# Interface mutations in a minibinder against a MerR-type domain

The starting design is an 81-residue minibinder that lays its second and third helices against an HTH merR-type domain-containing protein from Actinomycetes.

Target sequence: MAERFELPTNVLRHWESVGLLTPPRDSSGRRRYGEDEVVRIAVIQRSKAAGMSLEQIAVLLDDGSAGRHQVLQQHLDDIDRRMEEMRRSREMTEHAMGCRAHDIATCPRFRAGVDDVLARF

Starting design: SRRRRLRRALERLVAALKAILDQIKDPRDREEAEDFIDLGSAVAAHLERPGSEAFLEVGASVIRAMRRFLRMILRKIARNQ

The predicted pose of the binder on its target:
């Protein structure tokens, strides 16, 4: 189970150290987060939530990267796989909603849903 | 609206960090507070604009981190007084 997502500054500094984020510095050397930085942070955060590694996100965000199309295609395939998993999970939950047994593992509707999912492998 | 609530929370957290900045003795903690002040202000300004709904999760993520950081800092300040 994923923990609550936070953006502490050490996470942002790690992204900076690996080249994902390069906030400009003012004359005193202090980081300045402008609109471009907020947008880039949002893209990184959404890509991580979608299951991409930092290496994949770096390829995605690098202008002219030869691997960008491949990363995007892999991500679309992953999305399709997860959508099917979610659809199956929804079906099993609907079966469980119809169960009145105290132990859902003995519920015929739930067991039939599990058997149907297993038969597809 | 959720956008307005998140913007106001960011503004309050930025103001709270600014108010205690002089009491933070550890230079690493001061730098982190200054980074949060700048980031929180930038996200709050971004959330002020119409059509910024896509950035609600950035705002929520920053707020959670700022709240955790502020609690830690206030405990350190209380122990050092």

On binder helix 2, Glu31, Asp35 and Asp38 face a basic patch formed by target Arg13, Arg31 and Arg32, while Leu39 and Ala42 rest on target Tyr33. Helix 3 covers target Leu7, Val39 and Ala42 with hydrophobic side chains.

All structures and binding changes are computed, not measured, with outcomes reflecting how a structure prediction model rates each interface. Each round mutates the working design, the best variant so far, and is compared with it.

## Round 1: H46V

Binder His46, on helix 2, lies against target Glu35 and Val38. H46V ranks better and is carried forward. Valine keeps both contacts, and binder Ala42 now also meets target Gly34. A compact nonpolar side chain probably lets the helix settle closer.

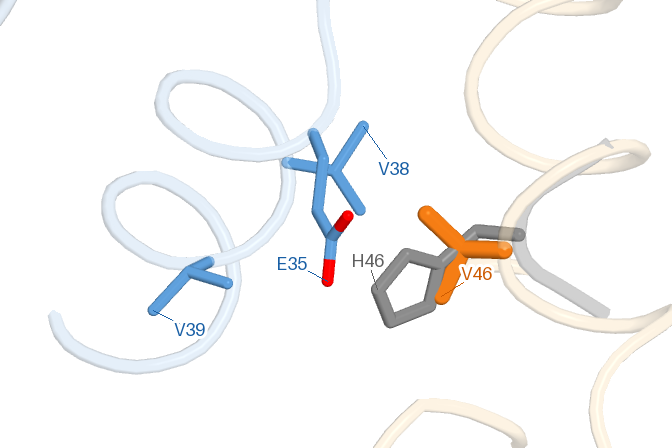
H46V beside target Glu35, Val38 and Val39, with the old side chain in gray, the new in orange and target residues in blue. Dashes in these pictures mark polar contacts in a single prediction; a bond that most other predictions lack is treated as absent in the text.

## Round 2: A42Y

Binder Ala42 sits against target Tyr33 and Gly34. A42Y is predicted to be very damaging, so alanine stays. The variant has no reliable bound arrangement, plausibly because a ring cannot fit so close to the target backbone.

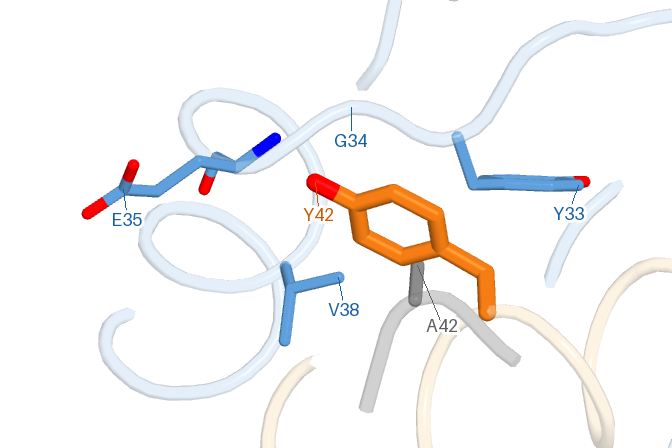
A42Y with target Tyr33, Gly34, Glu35 and Val38.

## Round 3: D38L

Binder Asp38 contacts target Arg32 and Tyr33, forming a salt bridge with the former and a hydrogen bond to the backbone of the latter. D38L ranks far worse and is dropped. Its placement is uncertain, but leucine likely crowds polar backbone groups to which it cannot hydrogen-bond.

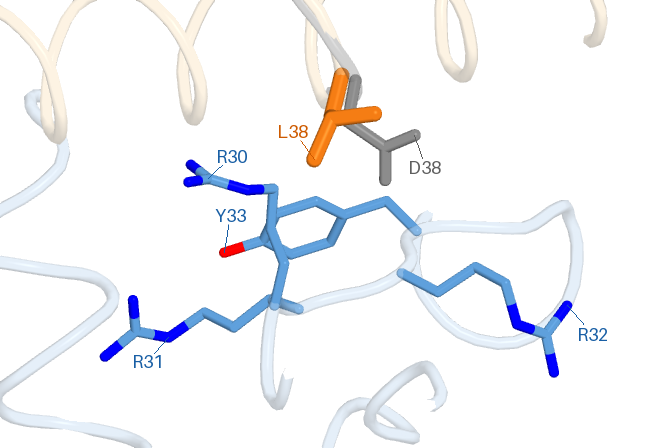
D38L with target Arg30, Arg31, Arg32 and Tyr33.

## Round 4: D38S

The same aspartate, paired with target Arg32 and the Tyr33 backbone, now becomes serine. D38S is predicted to boost binding and joins the working design. Ser38 gives up the salt bridge but hydrogen-bonds to the backbone of target Arg31 and Tyr33. Small size and hydrogen bonding seem to matter more here than charge.

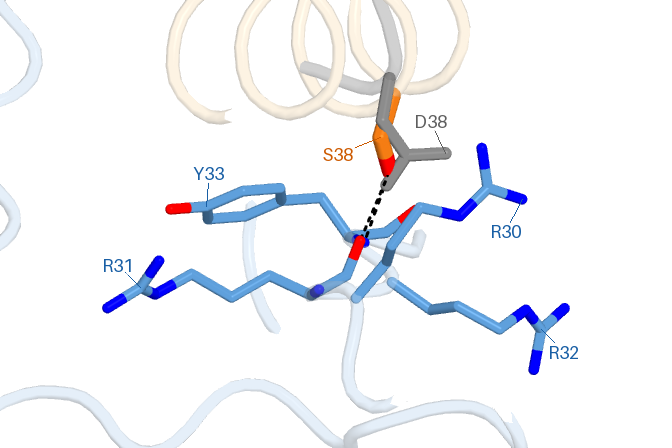
D38S beside the target stretch from Arg30 to Tyr33.

## Round 5: L39E, A54L, R68D

Binder Leu39 rests on target Tyr33; on helix 3, Ala54 grazes target Arg46 and Arg68 pairs with target Glu6. Together the mutations are computed to be strongly unfavorable, and none is kept. No dependable complex emerges. Burying a carboxylate at position 39 or facing target Glu6 with another acid could each be responsible.

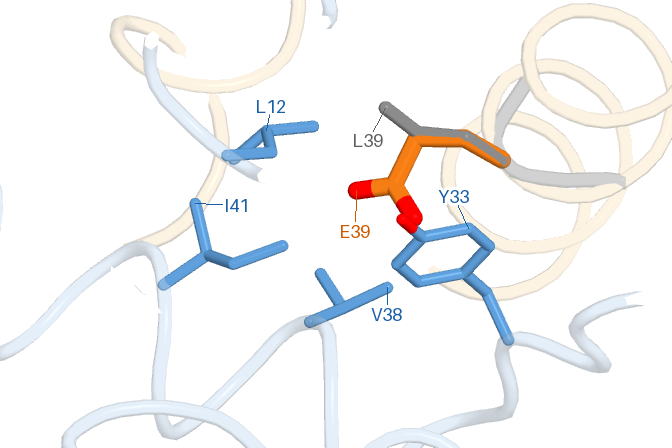
L39E, overlaid on the earlier design's pose, with target Leu12, Tyr33, Val38 and Ile41.

## Round 6: R49Y, F55W, V58D

Binder Arg49 forms a salt bridge with target Glu35, while binder Phe55 and Val58 together cover target Val38, Val39, Ile41 and Ala42. The combination ranks far worse and is discarded. It cannot be placed with confidence. Aspartate on a hydrophobic surface is a plausible cause, although the larger ring and the loss of arginine's charge may contribute.

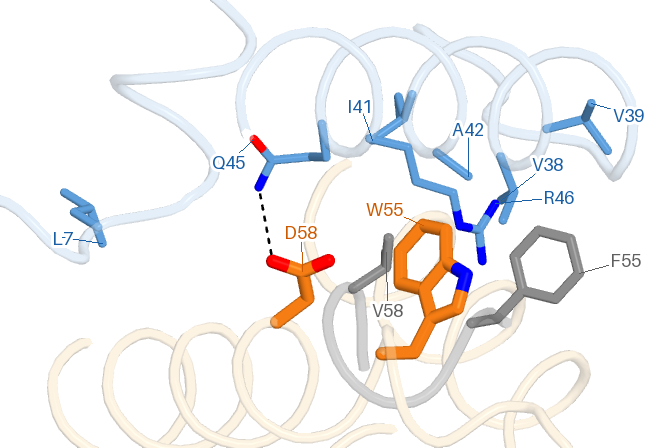
F55W and V58D among target residues including Val38, Val39, Ile41 and Ala42.

## Round 7: E31L, D35E, R49M

Each of these binder residues forms salt bridges: Glu31 with target Arg31, Asp35 with target Arg13 and Arg31, and Arg49 with target Glu35. The set is expected to hurt binding severely and is not retained. The bound geometry is unresolved. Removing two charges and lengthening a third side chain may disrupt charge pairing along helix 2.

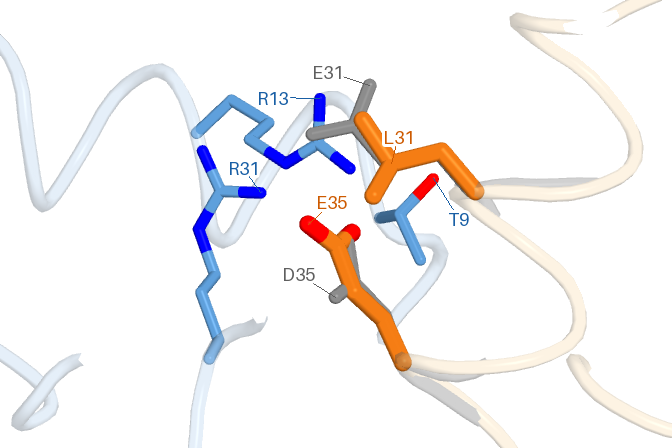
D35E and E31L, overlaid on the earlier design's pose, with target Thr9, Arg13 and Arg31.

## Round 8: F36I, E57R, R64N

Binder Phe36 leans on target Thr9, and binder Glu57 skims target Gln45. Binder Arg64 lies along target Arg4 and Glu6 and hydrogen-bonds to the Phe5 backbone between them. These mutations are predicted to diminish binding sharply, leaving the working design unchanged. Without a trustworthy complex, the contacts cannot show which is responsible.

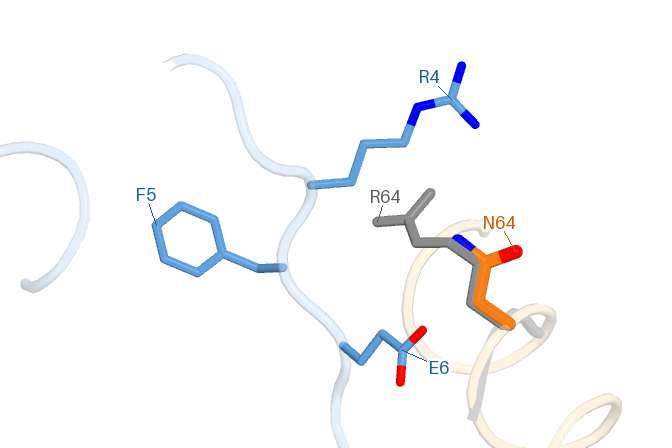
R64N, overlaid on the earlier design's pose, with target Arg4, Phe5 and Glu6.

## Round 9: R49E

Binder Arg49, at the end of helix 2, pairs with target Glu35. Reversing its charge ranks worse, and arginine remains. Glu49 makes no lasting contact with the target, which suggests that the salt bridge is useful and that the two acids avoid each other.

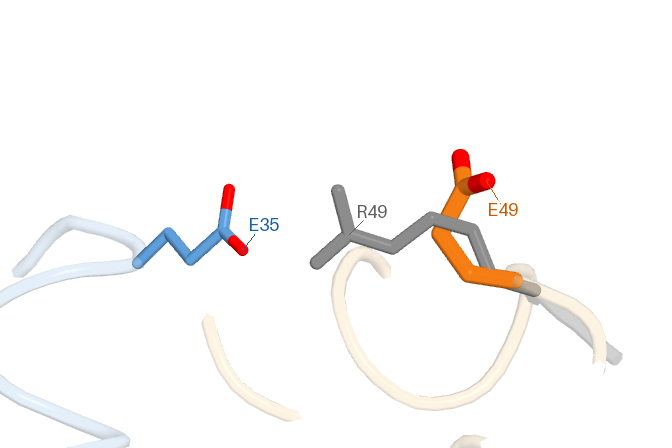
R49E with target Glu35.

## Round 10: E32K

Binder Glu32, on helix 2, touches and hydrogen-bonds to target Thr9. E32K is computed to be unfavorable and is set aside. Lysine only brushes target Thr9 and Arg13, although binder Glu31 gains a salt bridge to that arginine. The lost hydrogen bond and a positive charge near the basic patch probably outweigh the gain.

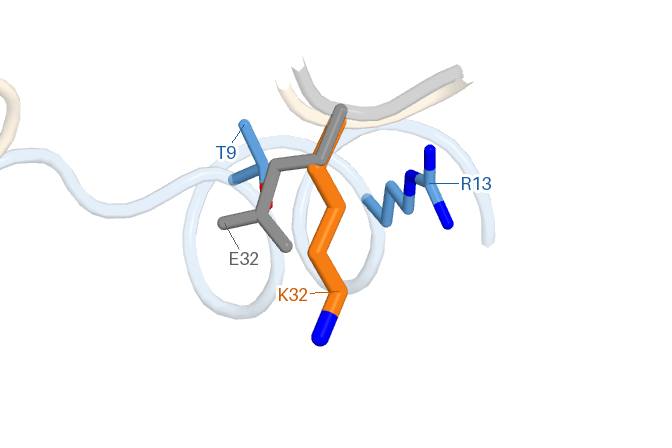
E32K with target Thr9 and Arg13.

## Round 11: A65W

Binder Ala65, on helix 3, contacts target Leu7 and Pro8. A65W ranks about the same and is not adopted. Tryptophan reaches target Val11, Leu12, Trp15, Ile41 and Gln45, but binder Val58 and Ser61 lose hydrogen bonds to the target. The added burial may be offset by the disturbance to its neighbors.

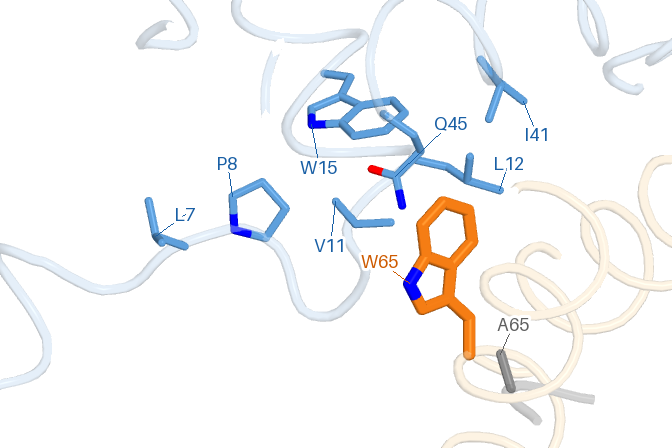
A65W with target Leu7, Pro8, Val11, Leu12, Trp15, Ile41 and Gln45.

## Round 12: E31Q, E57T, R68K

Binder Glu31 and Arg68 form salt bridges with target Arg31 and Glu6, respectively, and binder Glu57 lightly touches target Gln45. The trio is predicted to be highly damaging and is dropped. All three new residues make only marginal contact. Losing both salt bridges is a likely explanation, though the individual effects cannot be separated.

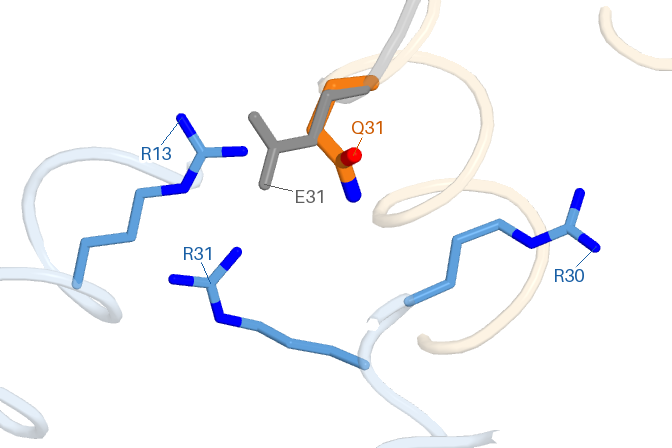
E31Q with target Arg13, Arg30 and Arg31.

## Round 13: R64Q

Binder Arg64 contacts target Glu6 and the Phe5 backbone, but also sits near the like charge of target Arg4. R64Q is predicted to be tolerated without benefit, so arginine stays. Glutamine keeps only the contact with target Glu6. Relief from repulsion may balance the lost hydrogen bond.

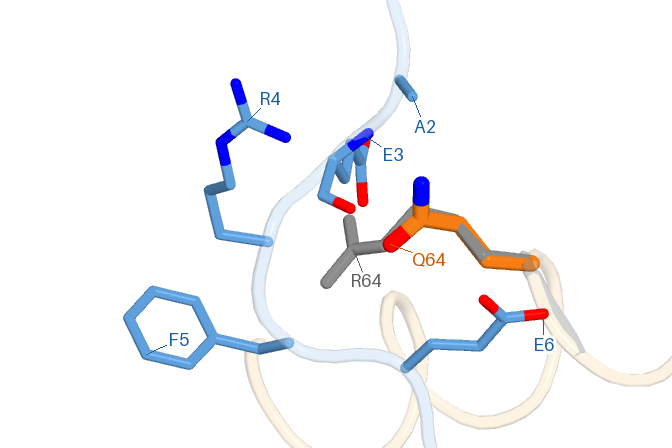
R64Q beside the target stretch from Ala2 to Glu6.

## Round 14: E32L

Leucine replaces binder Glu32, the hydrogen-bond partner of target Thr9. The variant ranks far worse and is discarded. Leu32 still touches the threonine but cannot hydrogen-bond to it, and binder Ser61 loses its bonds to the backbone of target Phe5 and Leu7. Despite extra packing by binder Ser38 and Leu39, a polar partner for target Thr9 appears important for seating the binder.

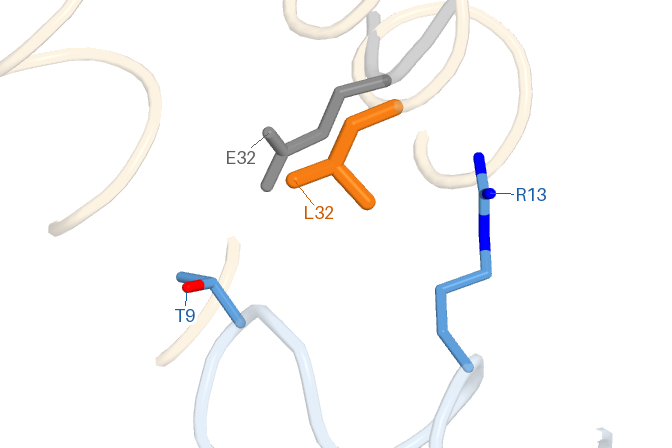
E32L with target Thr9 and Arg13.

## Round 15: S61Y

Binder Ser61, on helix 3, lies against target Glu6 and Leu7 and hydrogen-bonds to target Gln45 and the Phe5 and Leu7 backbone. S61Y leaves predicted binding essentially unchanged and is not carried forward. Tyrosine contacts all four residues and preserves the backbone-to-backbone bond with target Leu7. Packing apparently compensates for the other hydrogen bonds.

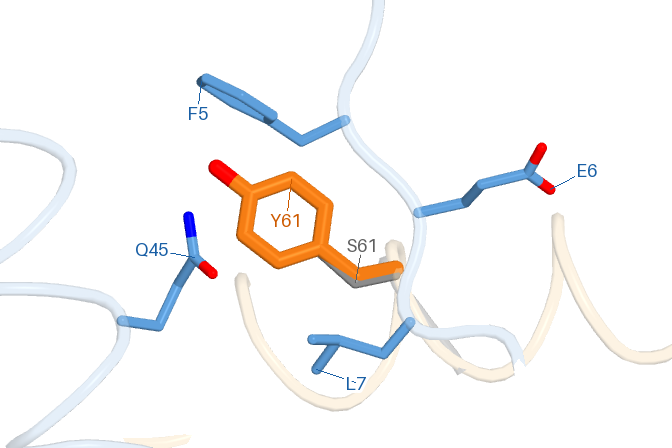
S61Y with target Phe5, Glu6, Leu7 and Gln45.

## Round 16: E32D, F36Y, P50Y

Binder Glu32 and Phe36 both touch target Thr9, while Pro50, in the loop after helix 2, has no persistent target contact. The combination is predicted to be advantageous and becomes the working design.

Asp32 keeps the hydrogen bond to target Thr9 and adds a salt bridge with target Arg13. Tyr36 covers target Pro8 and Thr9 and hydrogen-bonds to the latter's backbone, while Tyr50 rests against and hydrogen-bonds to target Glu35. Binder Glu31 and Glu57 also gain salt bridges, to target Arg13 and Arg46 respectively. The added polar contacts probably explain the gain, but no single mutation can be credited.

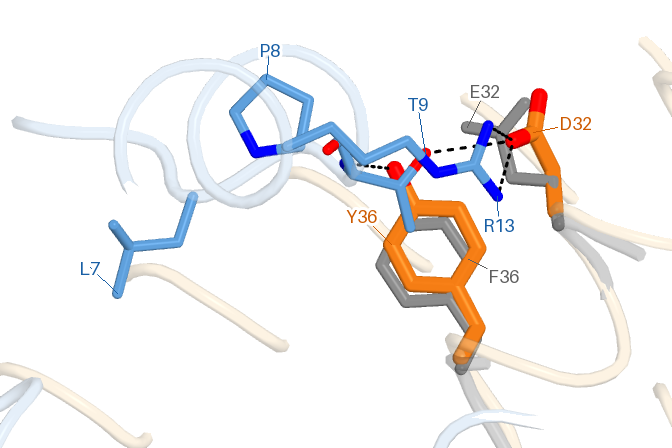
F36Y and E32D with target Leu7, Pro8, Thr9 and Arg13.

## Round 17: S61Y

In the updated working design, Ser61 still hydrogen-bonds to target Phe5, Leu7 and Gln45. S61Y again ranks about level, and serine is kept. The ring makes the same contacts as before, suggesting that the exchange of hydrogen bonds for packing is even in both backgrounds.

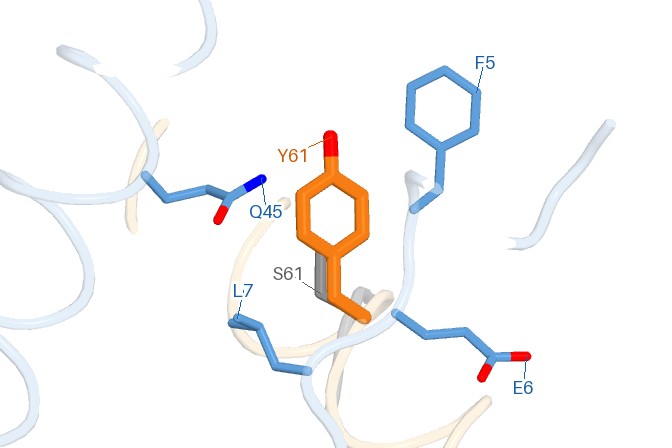
S61Y beside target Phe5, Glu6, Leu7 and Gln45.

## Round 18: E57N

Binder Glu57 now has a salt bridge with target Arg46 and a backbone hydrogen bond to target Gln45. E57N is computed to be neutral and is not adopted. Asparagine retains only a glancing contact with target Gln45, so the lost interactions seem to contribute little.

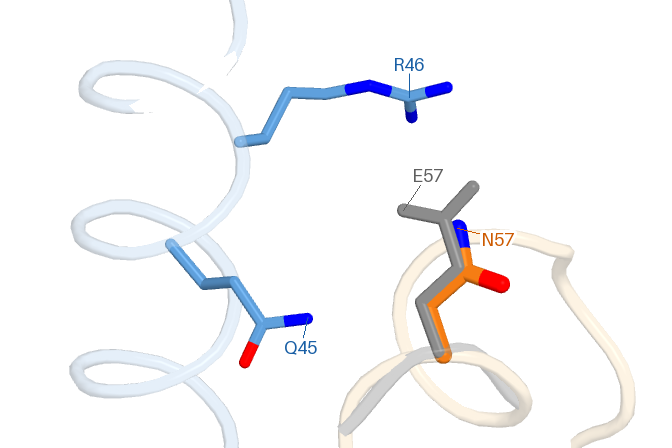
E57N with target Gln45 and Arg46.

## Round 19: S61L

Leucine replaces binder Ser61, which bridges target Gln45 and the target loop from Phe5 to Leu7. S61L is expected neither to help nor to hurt, and serine remains. Leucine lies against the same residues and keeps the backbone bond with target Leu7. That bond, shared by serine, tyrosine and leucine, may matter more than the side chain.

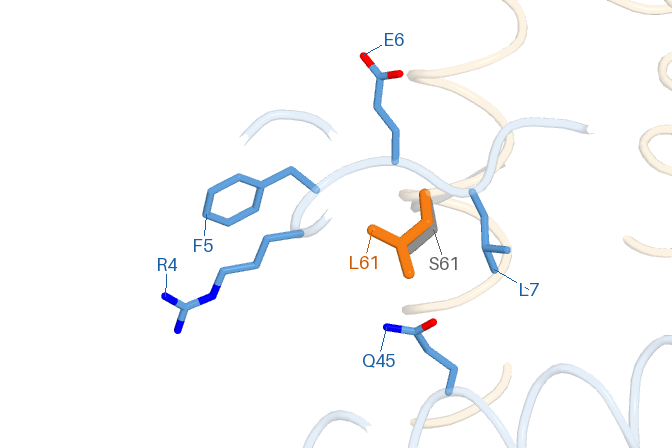
S61L with target Arg4, Phe5, Glu6, Leu7 and Gln45.

## The resulting design and what the target favors

The best design overall comes from round 16 and carries E32D, F36Y, D38S, H46V and P50Y. It ranks far better than the start, and its interface is predicted with confidence.

Final design: SRRRRLRRALERLVAALKAILDQIKDPRDREDAEDYISLGSAVAAVLERYGSEAFLEVGASVIRAMRRFLRMILRKIARNQ

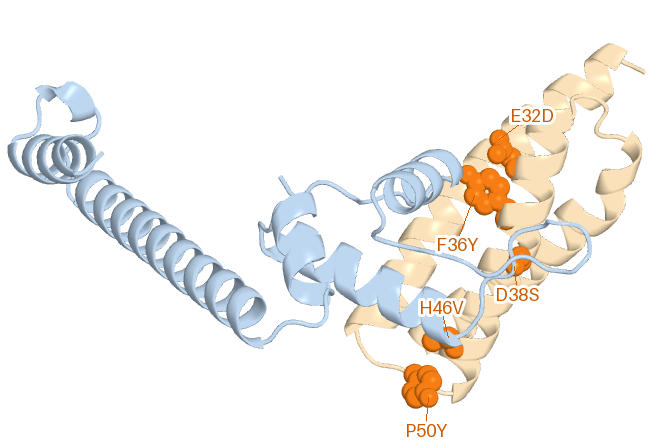
The whole final complex, with the target in pale blue, the binder in pale orange and side chains that differ from the start as orange spheres.

The predictions favor acidic residues at binder positions 31, 32 and 35, facing target Arg13 and Arg31, with position 32 also hydrogen-bonding to target Thr9. Further along helix 2 they favor compact side chains: serine at 38 to bond with the target backbone, alanine at 42 and valine at 46. Arginine at 49 complements target Glu35. Tyrosines at 36 and 50 add hydrogen bonds, though they are supported only jointly with Asp32.

Binder Leu39, Phe55 and Val58 cover the target's hydrophobic surface, and binder Arg68 pairs with target Glu6. The case for preserving these, like that for binder Glu31 and Asp35, rests on contacts and combined mutations. Binder positions 57, 61, 64 and 65 accept the single substitutions tried without predicted gain, even when contacts are added.

The predictions disfavor bulk at 42, leucine at 32 or 38, charge reversal at 32 or 49 and, less certainly, acids at the hydrophobic positions 39 and 58.